# An antibody Fv against a putative quinol monooxygenase from Vibrio

Target sequence: MTTKTVVARIYANSKHTKLVEKSLQKLSQKVLNKEPGVLEYRLHRDSEIPNLYVMIESYENEEAFQHHLNTEHLKIFQKEIEGKLEELSWRELTPV

Starting heavy and light variable domains, each numbered sequentially: VH: QVQLQQPGAELVKPGASVKLSCKASGYTFTGYIYHWVKQRPGRGLEWIGRIDTTTDSVKYNEKFKSKATLTVDKPSSTAYMQLSSLTSEDSAVYYCAREPADSLDDDLYWGQGTTLTVSS VL: QAVVTQESALTTSPGETVTLTCRSSTGAVTTYMLANWVQEKPDHLFTGLIGGDLSRVPGVPARFSGSLIGDKAALTITGAQTEDEAIYFCALEYMLTMVFGGGTKLTVL

A model of the two together, with the target as the first chain:
């Protein structure tokens, strides 16, 4: 019923920044073109902190978000970046 | 070998409906998206829509929303497109193409097309 | 609705390198999009060449490659052969929709 908005922060290890960025771009391409109910999936780089990426995500509902979490392309992404990040976190946001 | 089998031709009368088939063989039918494409001479290719066998979602080109209905029959490994209220503008070659729904590759495999003739 | 534009015709010679381009009316072809390339030969024989991730479809000769160049998707044939004479369509996929270009007729003399 309620749109799901998520902000994910991906802080790459400095040795792997190019690989992590490429993997994030590939992931974005798959999410936008394969998953129903995705409204937004936009990759950003922080303007001041090197190696920090932010994904801004919106889903039509909880069902679309749960589908996203169970896709094979997300699992493949997670394996590609294993051991290559300093930090990975995400937060759900509520519109004001 | 991946194959999408389509009947070579269909002849139908104006005002009727037709259900075009696309039968998969050589792979597991589910886990794929099936696209439908229209080709008329000199008009290039027009995308009609897609049906995702993993999520059961369907997406149509707005131009074709009132003309085409996409379905699948998973037990027979067949994708279908029904065209309604046929006119001479619907005479064309219609292709199905498959795209992986959730894998690393994005390869499209094409059927050989069905030539639809709408004629009195 | 996006319009996808390709060269209408190109001529090359055997052994030459030729690049076909694919442009969107909505702006640059970005890494968020899938850019597919398909070959049409007589009679209505469609063969996928380049998948949306720009990788070569299995079985397609190594002389075919896909890329993004500037704001466009590109298909490069390195060392064109006479059997490459065909019509080439790009298809841009974005947010579960697909739009075909008008096709490029490639002549190999």
């Amino acid at each position: 019923m309620t749109t799901k908005t998520v902000v994910a922060r991906i802080y790459a290890n400095s040795k792997h920044t190019k690989l992590v960025e490429k993997s994030l771009q590939k992931l974005s391409q798959k999410v936008l073109n394969k998953e129903p109910g995705v409204l937004e999936y936009r990759l950003h780089r922080d303007s001041e902190i090197p190696n920090l990426y932010v994904m801004i995500e919106s889903y039509e509902n909880e069902e679309a978000f749960q589908h996203h979490l169970n896709t094979e392309h997300l699992k493949i992404f997670q394996k590609e970046i294993e051991g290559k990040l300093e930090e990975l976190s995400w937060r759900e946001l509520t519109p004001v | 070998q991946v194959q999408l089998q389509q009947p070579g031709a269909e002849l139908v009368k104006p005002g009727a409906s037709v259900k075009l088939s696309c039968k998969a063989s050589g792979y597991t039918f589910t886990g794929y998206i099936y696209h439908w494409v229209k080709q008329r001479p000199g008009r290039g290719l027009e995308w009609i829509g897609r049906i995702d066998t993993t999520t059961d979602s369907v997406k149509y080109n707005e131009k074709f929303k009132s003309k085409a209905t996409l379905t699948v029959d998973k037990p027979s490994s067949t994708a279908y497109m029904q065209l309604s209220s046929l006119t001479s503008e619907d005479s064309a070659v219609y292709y199905c193409a498959r795209e992986p729904a959730d894998s690393l590759d994005d390869d499209l495999y094409w059927g050989q097309g069905t030539t639809l003739t709408v004629s009195s | 609705q996006a319009v996808v534009t390709q060269e209408s015709a190109l001529t090359t010679s055997p052994g030459e390198t030729v690049t076909l381009t694919c442009r969107s009316s909505t702006g640059a072809v970005t890494t968020y999009m899938l850019a597919n390339w398909v070959q049409e030969k007589p009679d209505h024989l469609f063969t996928g060449l380049i998948g949306g991730d720009l990788s070569r479809v299995p079985g397609v000769p190594a002389r075919f490659s896909g890329s993004l160049i500037g704001d466009k998707a590109a298909l490069t044939i390195t060392g064109a052969q006479t059997e490459d004479e065909a019509i080439y369509f790009c298809a841009l996929e974005y947010m579960l929709t697909m739009v075909f270009g008008g096709g490029t007729k490639l002549t190999v003399l």

Nothing here was measured at the bench; the structures and all changes in binding came from computation.

## The tip of heavy CDR3

The first step was heavy Leu104Val + light Gly52Ala, and predicted affinity was lower. Like the leucine, heavy Val104 lay against target Ile76 and made a backbone hydrogen bond to target Lys30. Light Ala52 only grazed target Gln29 and Lys30, and the backbone of heavy Ser103 gained a bond to that lysine. These contacts did not explain the decline, and the starting design remained the parent.

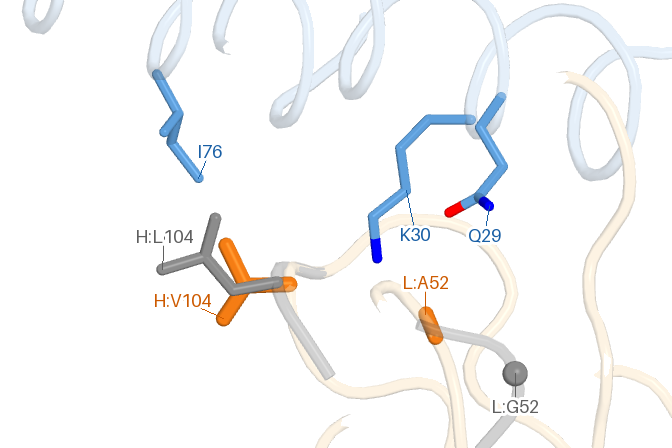
Heavy Leu104Val + light Gly52Ala near target Gln29, Lys30 and Ile76, with old side chains in gray, new ones in orange and target residues in blue. These views use one predicted model apiece and draw its polar contacts as dashes; only those that persist from model to model count as bonds in the text.

With heavy Ser103Gly, predicted affinity increased. The serine had hardly reached target Lys30, whereas the glycine made a backbone hydrogen bond to target His73. Its neighbors gained too: heavy Leu104 now packed against target Lys30, and the backbone of heavy Asp105 bonded to target Lys34. Glycine can adopt backbone angles that other residues find costly, so it probably let the loop settle closer to the target. This variant became the parent.

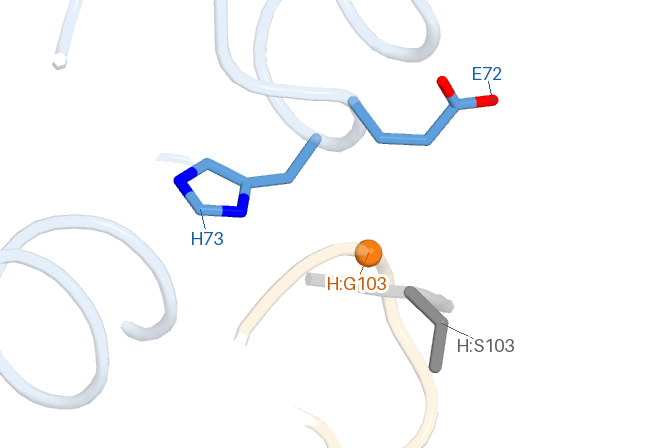
Heavy Ser103Gly, shown with target Glu72 and His73.

## Light CDR1 and heavy CDR3 along the target's helices

Next came light Leu34Tyr, in CDR1, and predicted binding was greatly reduced. The leucine had rested on target Gln29 and Asn33. The tyrosine did the same, while also reaching target Lys34 and hydrogen bonding to target Lys30. Why would added contacts hurt? Both lysines had formed salt bridges with heavy Asp106 from the start, and a bulky ring may have crowded that arrangement. The leucine stayed.

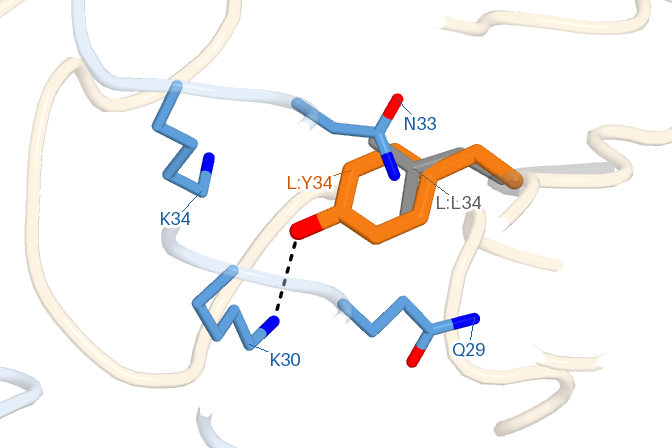
Light Leu34Tyr beside target Gln29, Lys30, Asn33 and Lys34.

Heavy Asp105Met + light Tyr32Ser was expected to be a much weaker binder. In the parent, light Tyr32 packed on target Ser28 and Leu32, hydrogen bonded to the backbone of target Leu43, and used its own backbone to bond to target Asn33. Heavy Asp105 made its backbone bond to target Lys34. The variant could not be placed reliably on the target, so its contacts were unknown. Serine lacks the ring's surface and reach, and methionine removed a negative charge near a lysine; either could have mattered. Neither was kept.

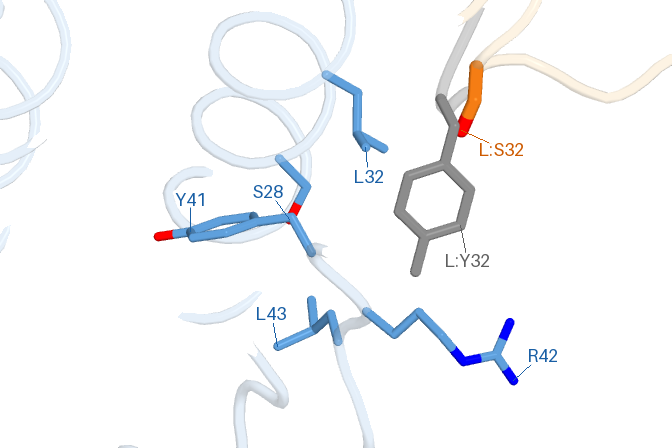
Light Tyr32Ser, with target Ser28, Leu32, Tyr41, Arg42 and Leu43.

For heavy Leu104Ile + heavy Asp105Pro, predicted affinity was far lower. Leu104 had packed against target Lys26, Lys30 and Ile76, with a backbone bond to Lys30; the isoleucine retained only Ile76. The proline made no lasting contact, and heavy Gly103 lost its bond to target His73. Proline restricts the backbone and has no amide hydrogen, and isoleucine branches close to the main chain, so together they may have bent the loop out of shape. The parent stood.

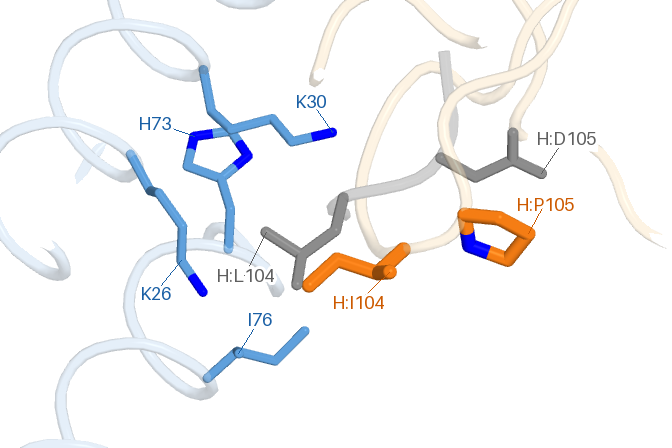
Heavy Leu104Ile + heavy Asp105Pro, with target Lys26, Lys30, His73 and Ile76.

## The CDR3 loops and light CDR1 and CDR2

Heavy Asp102Glu + light Leu96Arg improved predicted binding. Heavy Asp102 had packed on target Thr71 and Glu72, bonding to the backbones of Glu72 and His73 and to the histidine side chain. The longer glutamate packed on Thr71 and His73 and kept the Glu72 backbone bond, although its charge lay near that of Glu72. In light CDR3, Arg96 covered target Asn33, Lys34 and Pro36 as the leucine had, but no longer target Glu35, and light Met95 slipped off target Leu39.

The contacts offered no clear reason for the gain. Arginine might have suited the nearby acidic Glu35, but no salt bridge appeared, and neither mutation was tested alone. Both went into the new parent.

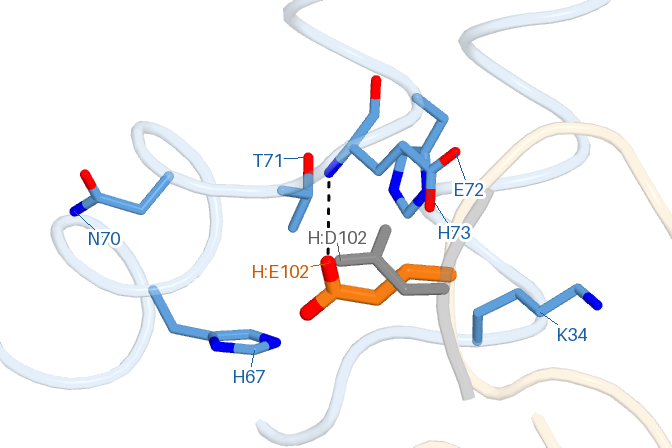
Heavy Asp102Glu among target Lys34, His67, Asn70, Thr71, Glu72 and His73.

Predicted affinity decreased with light Tyr32Thr + light Asp53Glu. The threonine kept the packing on target Leu32 and the backbone bond to target Asn33, but gave up the tyrosine's contacts with target Ser28, Arg42 and Leu43. In light CDR2, Glu53 packed against target Lys30, which the aspartate had only brushed. Any benefit there was probably outweighed by the loss of the ring, and the pair was dropped.

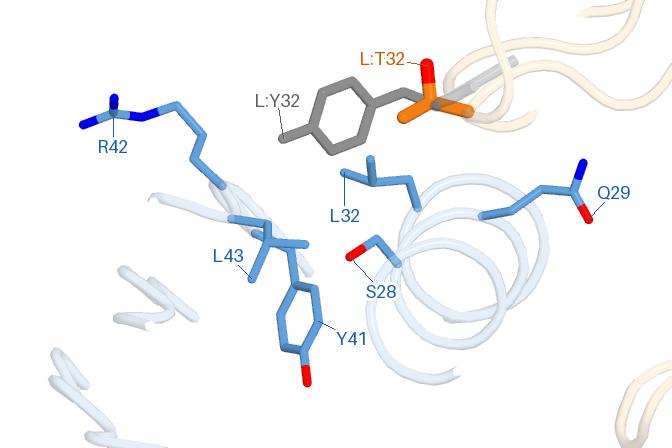
Light Tyr32Thr, with target Ser28, Gln29, Leu32, Tyr41, Arg42 and Leu43.

Heavy Ala101Ser left predicted binding essentially unchanged. Alanine and serine alike only skimmed target Lys34, so the hydroxyl found no partner on the target. Heavy Asp105 lost its backbone bond to that lysine, apparently at little cost. The parent kept its alanine.

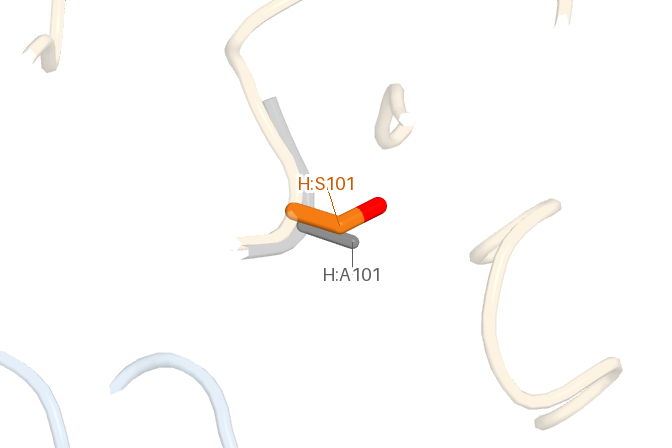
Heavy Ala101Ser, with no target residue near enough to be drawn.

## Around target Asn33 and Glu72

The combination heavy Arg50Thr + light Arg96His had a far lower predicted affinity. Heavy Arg50, in CDR2, had hydrogen bonded to the backbones of target Asn33 and Lys34, while light Arg96 lay over those residues and target Pro36. No trustworthy complex emerged for the variant. Arginine is well suited to donating bonds to backbone carbonyls at the end of a helix, and threonine was probably too short to do so, though the histidine may also have contributed. Both arginines stayed.

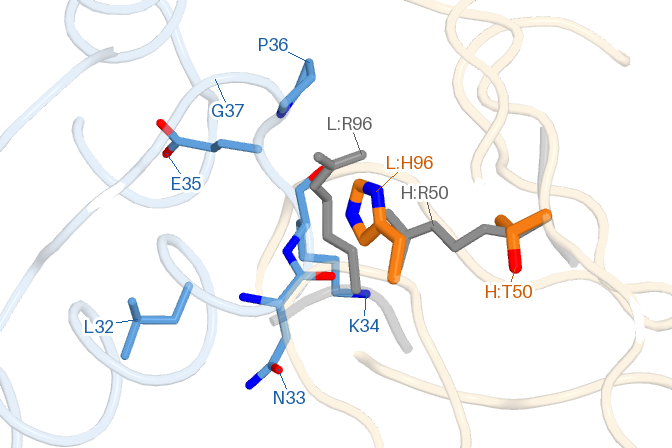
Light Arg96His + heavy Arg50Thr, laid onto the parent's pose beside target Leu32 through Gly37.

Heavy Glu102Lys + light Tyr94Lys sharply reduced predicted binding. The glutamate had sat against target Thr71 and His73 and bonded to the Glu72 backbone, and the backbone of light Tyr94 had bonded to target Asn33. Here too, the variant had no dependable binding position. A lysine at heavy 102 might seem a natural partner for target Glu72, but it cannot accept a hydrogen bond from a backbone amide. The pair also added positive charge facing a surface that already carried lysines. It was not carried forward.

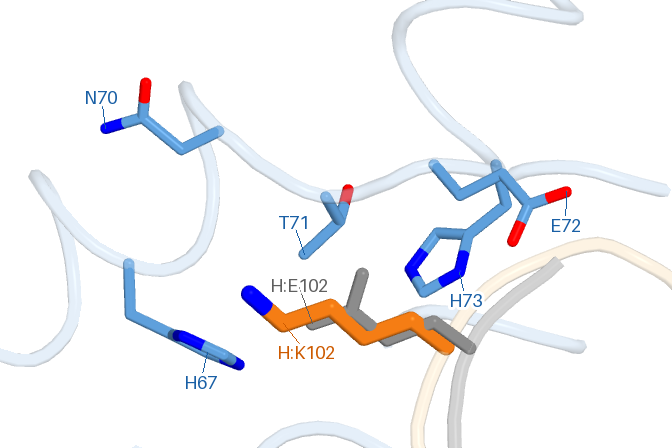
Heavy Glu102Lys, laid onto the parent's pose with target His67, Asn70, Thr71, Glu72 and His73.

With light Tyr32Asn + light Met95Ala, predicted affinity decreased steeply. Both positions still made backbone bonds to target Asn33. However, light Asn32 packed only on target Leu32, losing target Ser28, Arg42 and Leu43, and light Ala95 gave up the methionine's contact with Leu32. Heavy Asp105 also lost its bond to target Lys34. Backbone bonds were apparently not enough once the side chains around target Leu32 had shrunk, and the parent was retained.

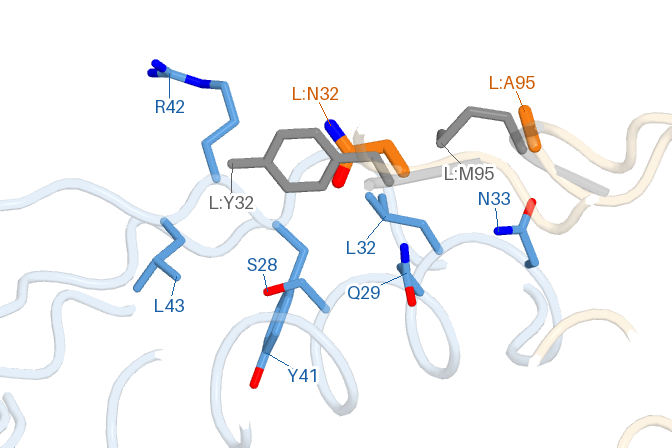
Light Tyr32Asn + light Met95Ala, with target Ser28, Gln29, Leu32, Asn33, Tyr41, Arg42 and Leu43.

## Light CDR3 and the heavy loops

Heavy Ala101Ser + light Glu93Gln was expected to be a stronger binder. Heavy 101 stayed at the fringe of target Lys34, and light 93 at the fringe of target Asn33, but light Met95 regained its packing on target Leu39. Since the serine alone had been neutral in this same parent, the gain pointed to the glutamine, at least alongside the serine. Removing a charge may have helped light CDR3 seat itself. This pair made the new parent.

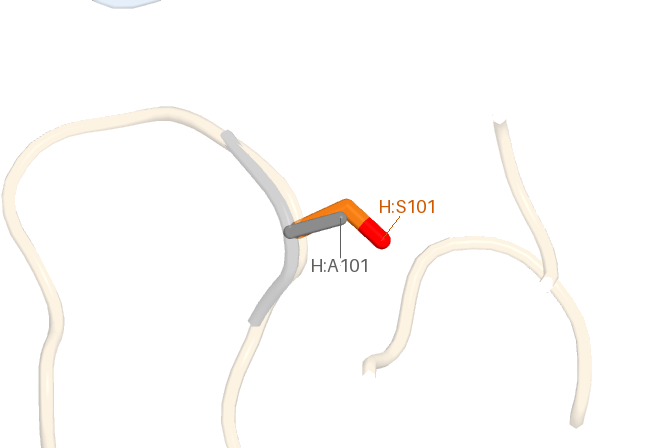
Heavy Ala101Ser, without any target residue close enough to show.

For heavy Ser101Pro + heavy Glu102Ser, predicted binding was much reduced. Ser101 had made little contact, but Glu102 had engaged target Thr71, Glu72 and His73. The variant could not be positioned with confidence. A second proline directly after heavy Pro100 may have distorted the loop, and serine lacked the glutamate's reach and charge. Both mutations were set aside.

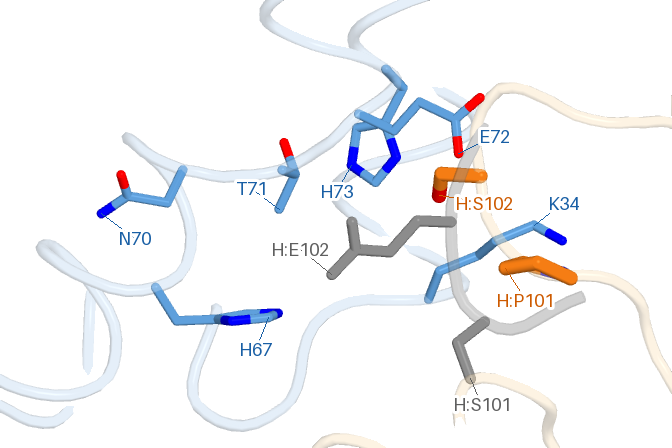
Heavy Glu102Ser + heavy Ser101Pro, laid onto the parent's pose with target Lys34, His67 and Asn70 through His73.

Predicted affinity was lower with heavy Thr55Ala + heavy Glu102Thr. In CDR2, the alanine still touched target Pro36 but lost the threonine's contact with target His67. Heavy Thr102 kept the bond to the target Glu72 backbone, packed on that residue and bonded to target His73, but no longer packed on His73 or Thr71. Light Met95 again left target Leu39. Removing the like charge beside Glu72 seemingly did not make up for the lost packing, so the parent held.

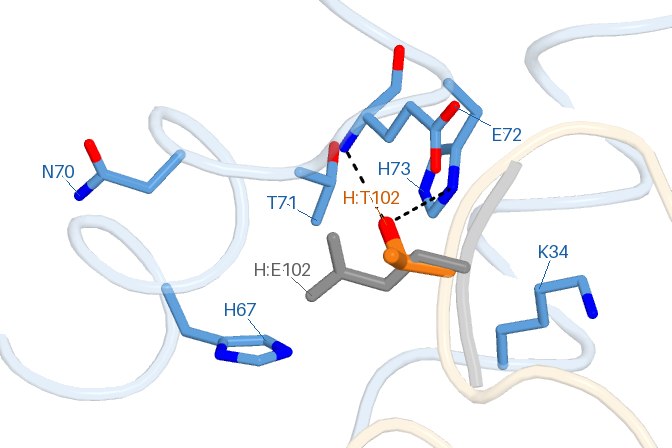
Heavy Glu102Thr, with target Lys34, His67, Asn70, Thr71, Glu72 and His73.

Heavy Arg50Lys + heavy Asp105Gly was expected to be a far weaker binder. Lys50 bonded to the backbone of target Asn33 but, unlike the arginine, not to that of Lys34. Gly105 lost the aspartate's backbone bond and only grazed target Lys30 and Lys34. The rest of CDR3 shifted: heavy Glu102 moved away from the charge of target Glu72 and bonded to target His67, heavy Gly103 lost target His73, and heavy Leu104 stopped packing on Lys30. Lysine's single amino group and a looser loop could each have contributed, and neither mutation was kept.

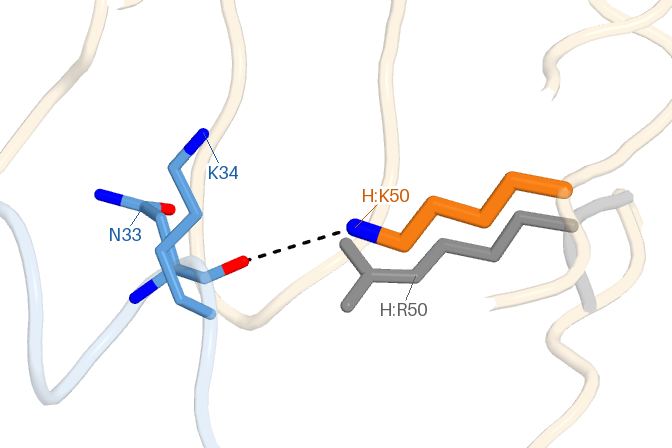
Heavy Arg50Lys next to target Asn33 and Lys34.

## What this target asked of a binder

The best design carried heavy Ala101Ser + Asp102Glu + Ser103Gly and light Glu93Gln + Leu96Arg. Its modelled interface was confident, and its predicted affinity was far higher than at the start.

Final sequences: VH: QVQLQQPGAELVKPGASVKLSCKASGYTFTGYIYHWVKQRPGRGLEWIGRIDTTTDSVKYNEKFKSKATLTVDKPSSTAYMQLSSLTSEDSAVYYCAREPSEGLDDDLYWGQGTTLTVSS VL: QAVVTQESALTTSPGETVTLTCRSSTGAVTTYMLANWVQEKPDHLFTGLIGGDLSRVPGVPARFSGSLIGDKAALTITGAQTEDEAIYFCALQYMRTMVFGGGTKLTVL

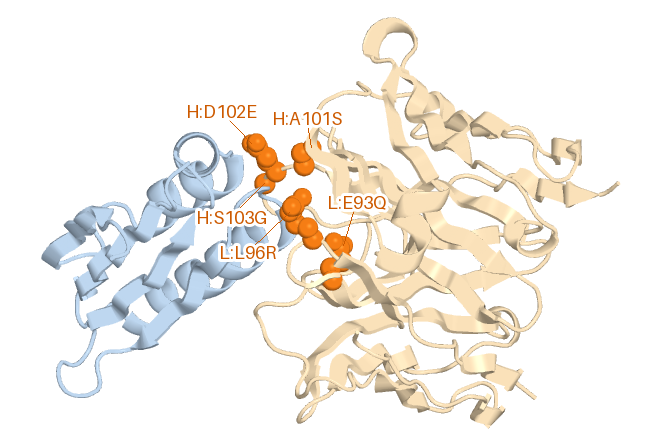
The final complex, with the target in pale blue, the binder in pale orange and side chains that differ from the start as orange spheres.

The predictions favored a binder built around target Asn33 and Lys34. Light positions 32, 94 and 95 bonded to Asn33 through their backbones, heavy Arg50 reached the backbone of both residues, and light Arg96 lay over them. Acidic heavy Glu99 and Asp106, never varied, formed salt bridges with target Lys34, with Asp106 also reaching Lys30.

In the light chain, the predictions favored tyrosine at 32 and methionine at 95 around target Leu32, leucine at 34, and neutral glutamine at 93. In the heavy chain, they favored threonine at 55 against target Pro36 and His67, glutamate at 102 by target Thr71 to His73, glycine at 103, leucine at 104 and aspartate at 105.

The predictions argued against a bulky ring at light 34, smaller residues at light 32, replacing heavy Arg50 or Asp105, and adding prolines to heavy CDR3. Apart from light 34, these warnings came from paired mutations, so the share of each position remained uncertain.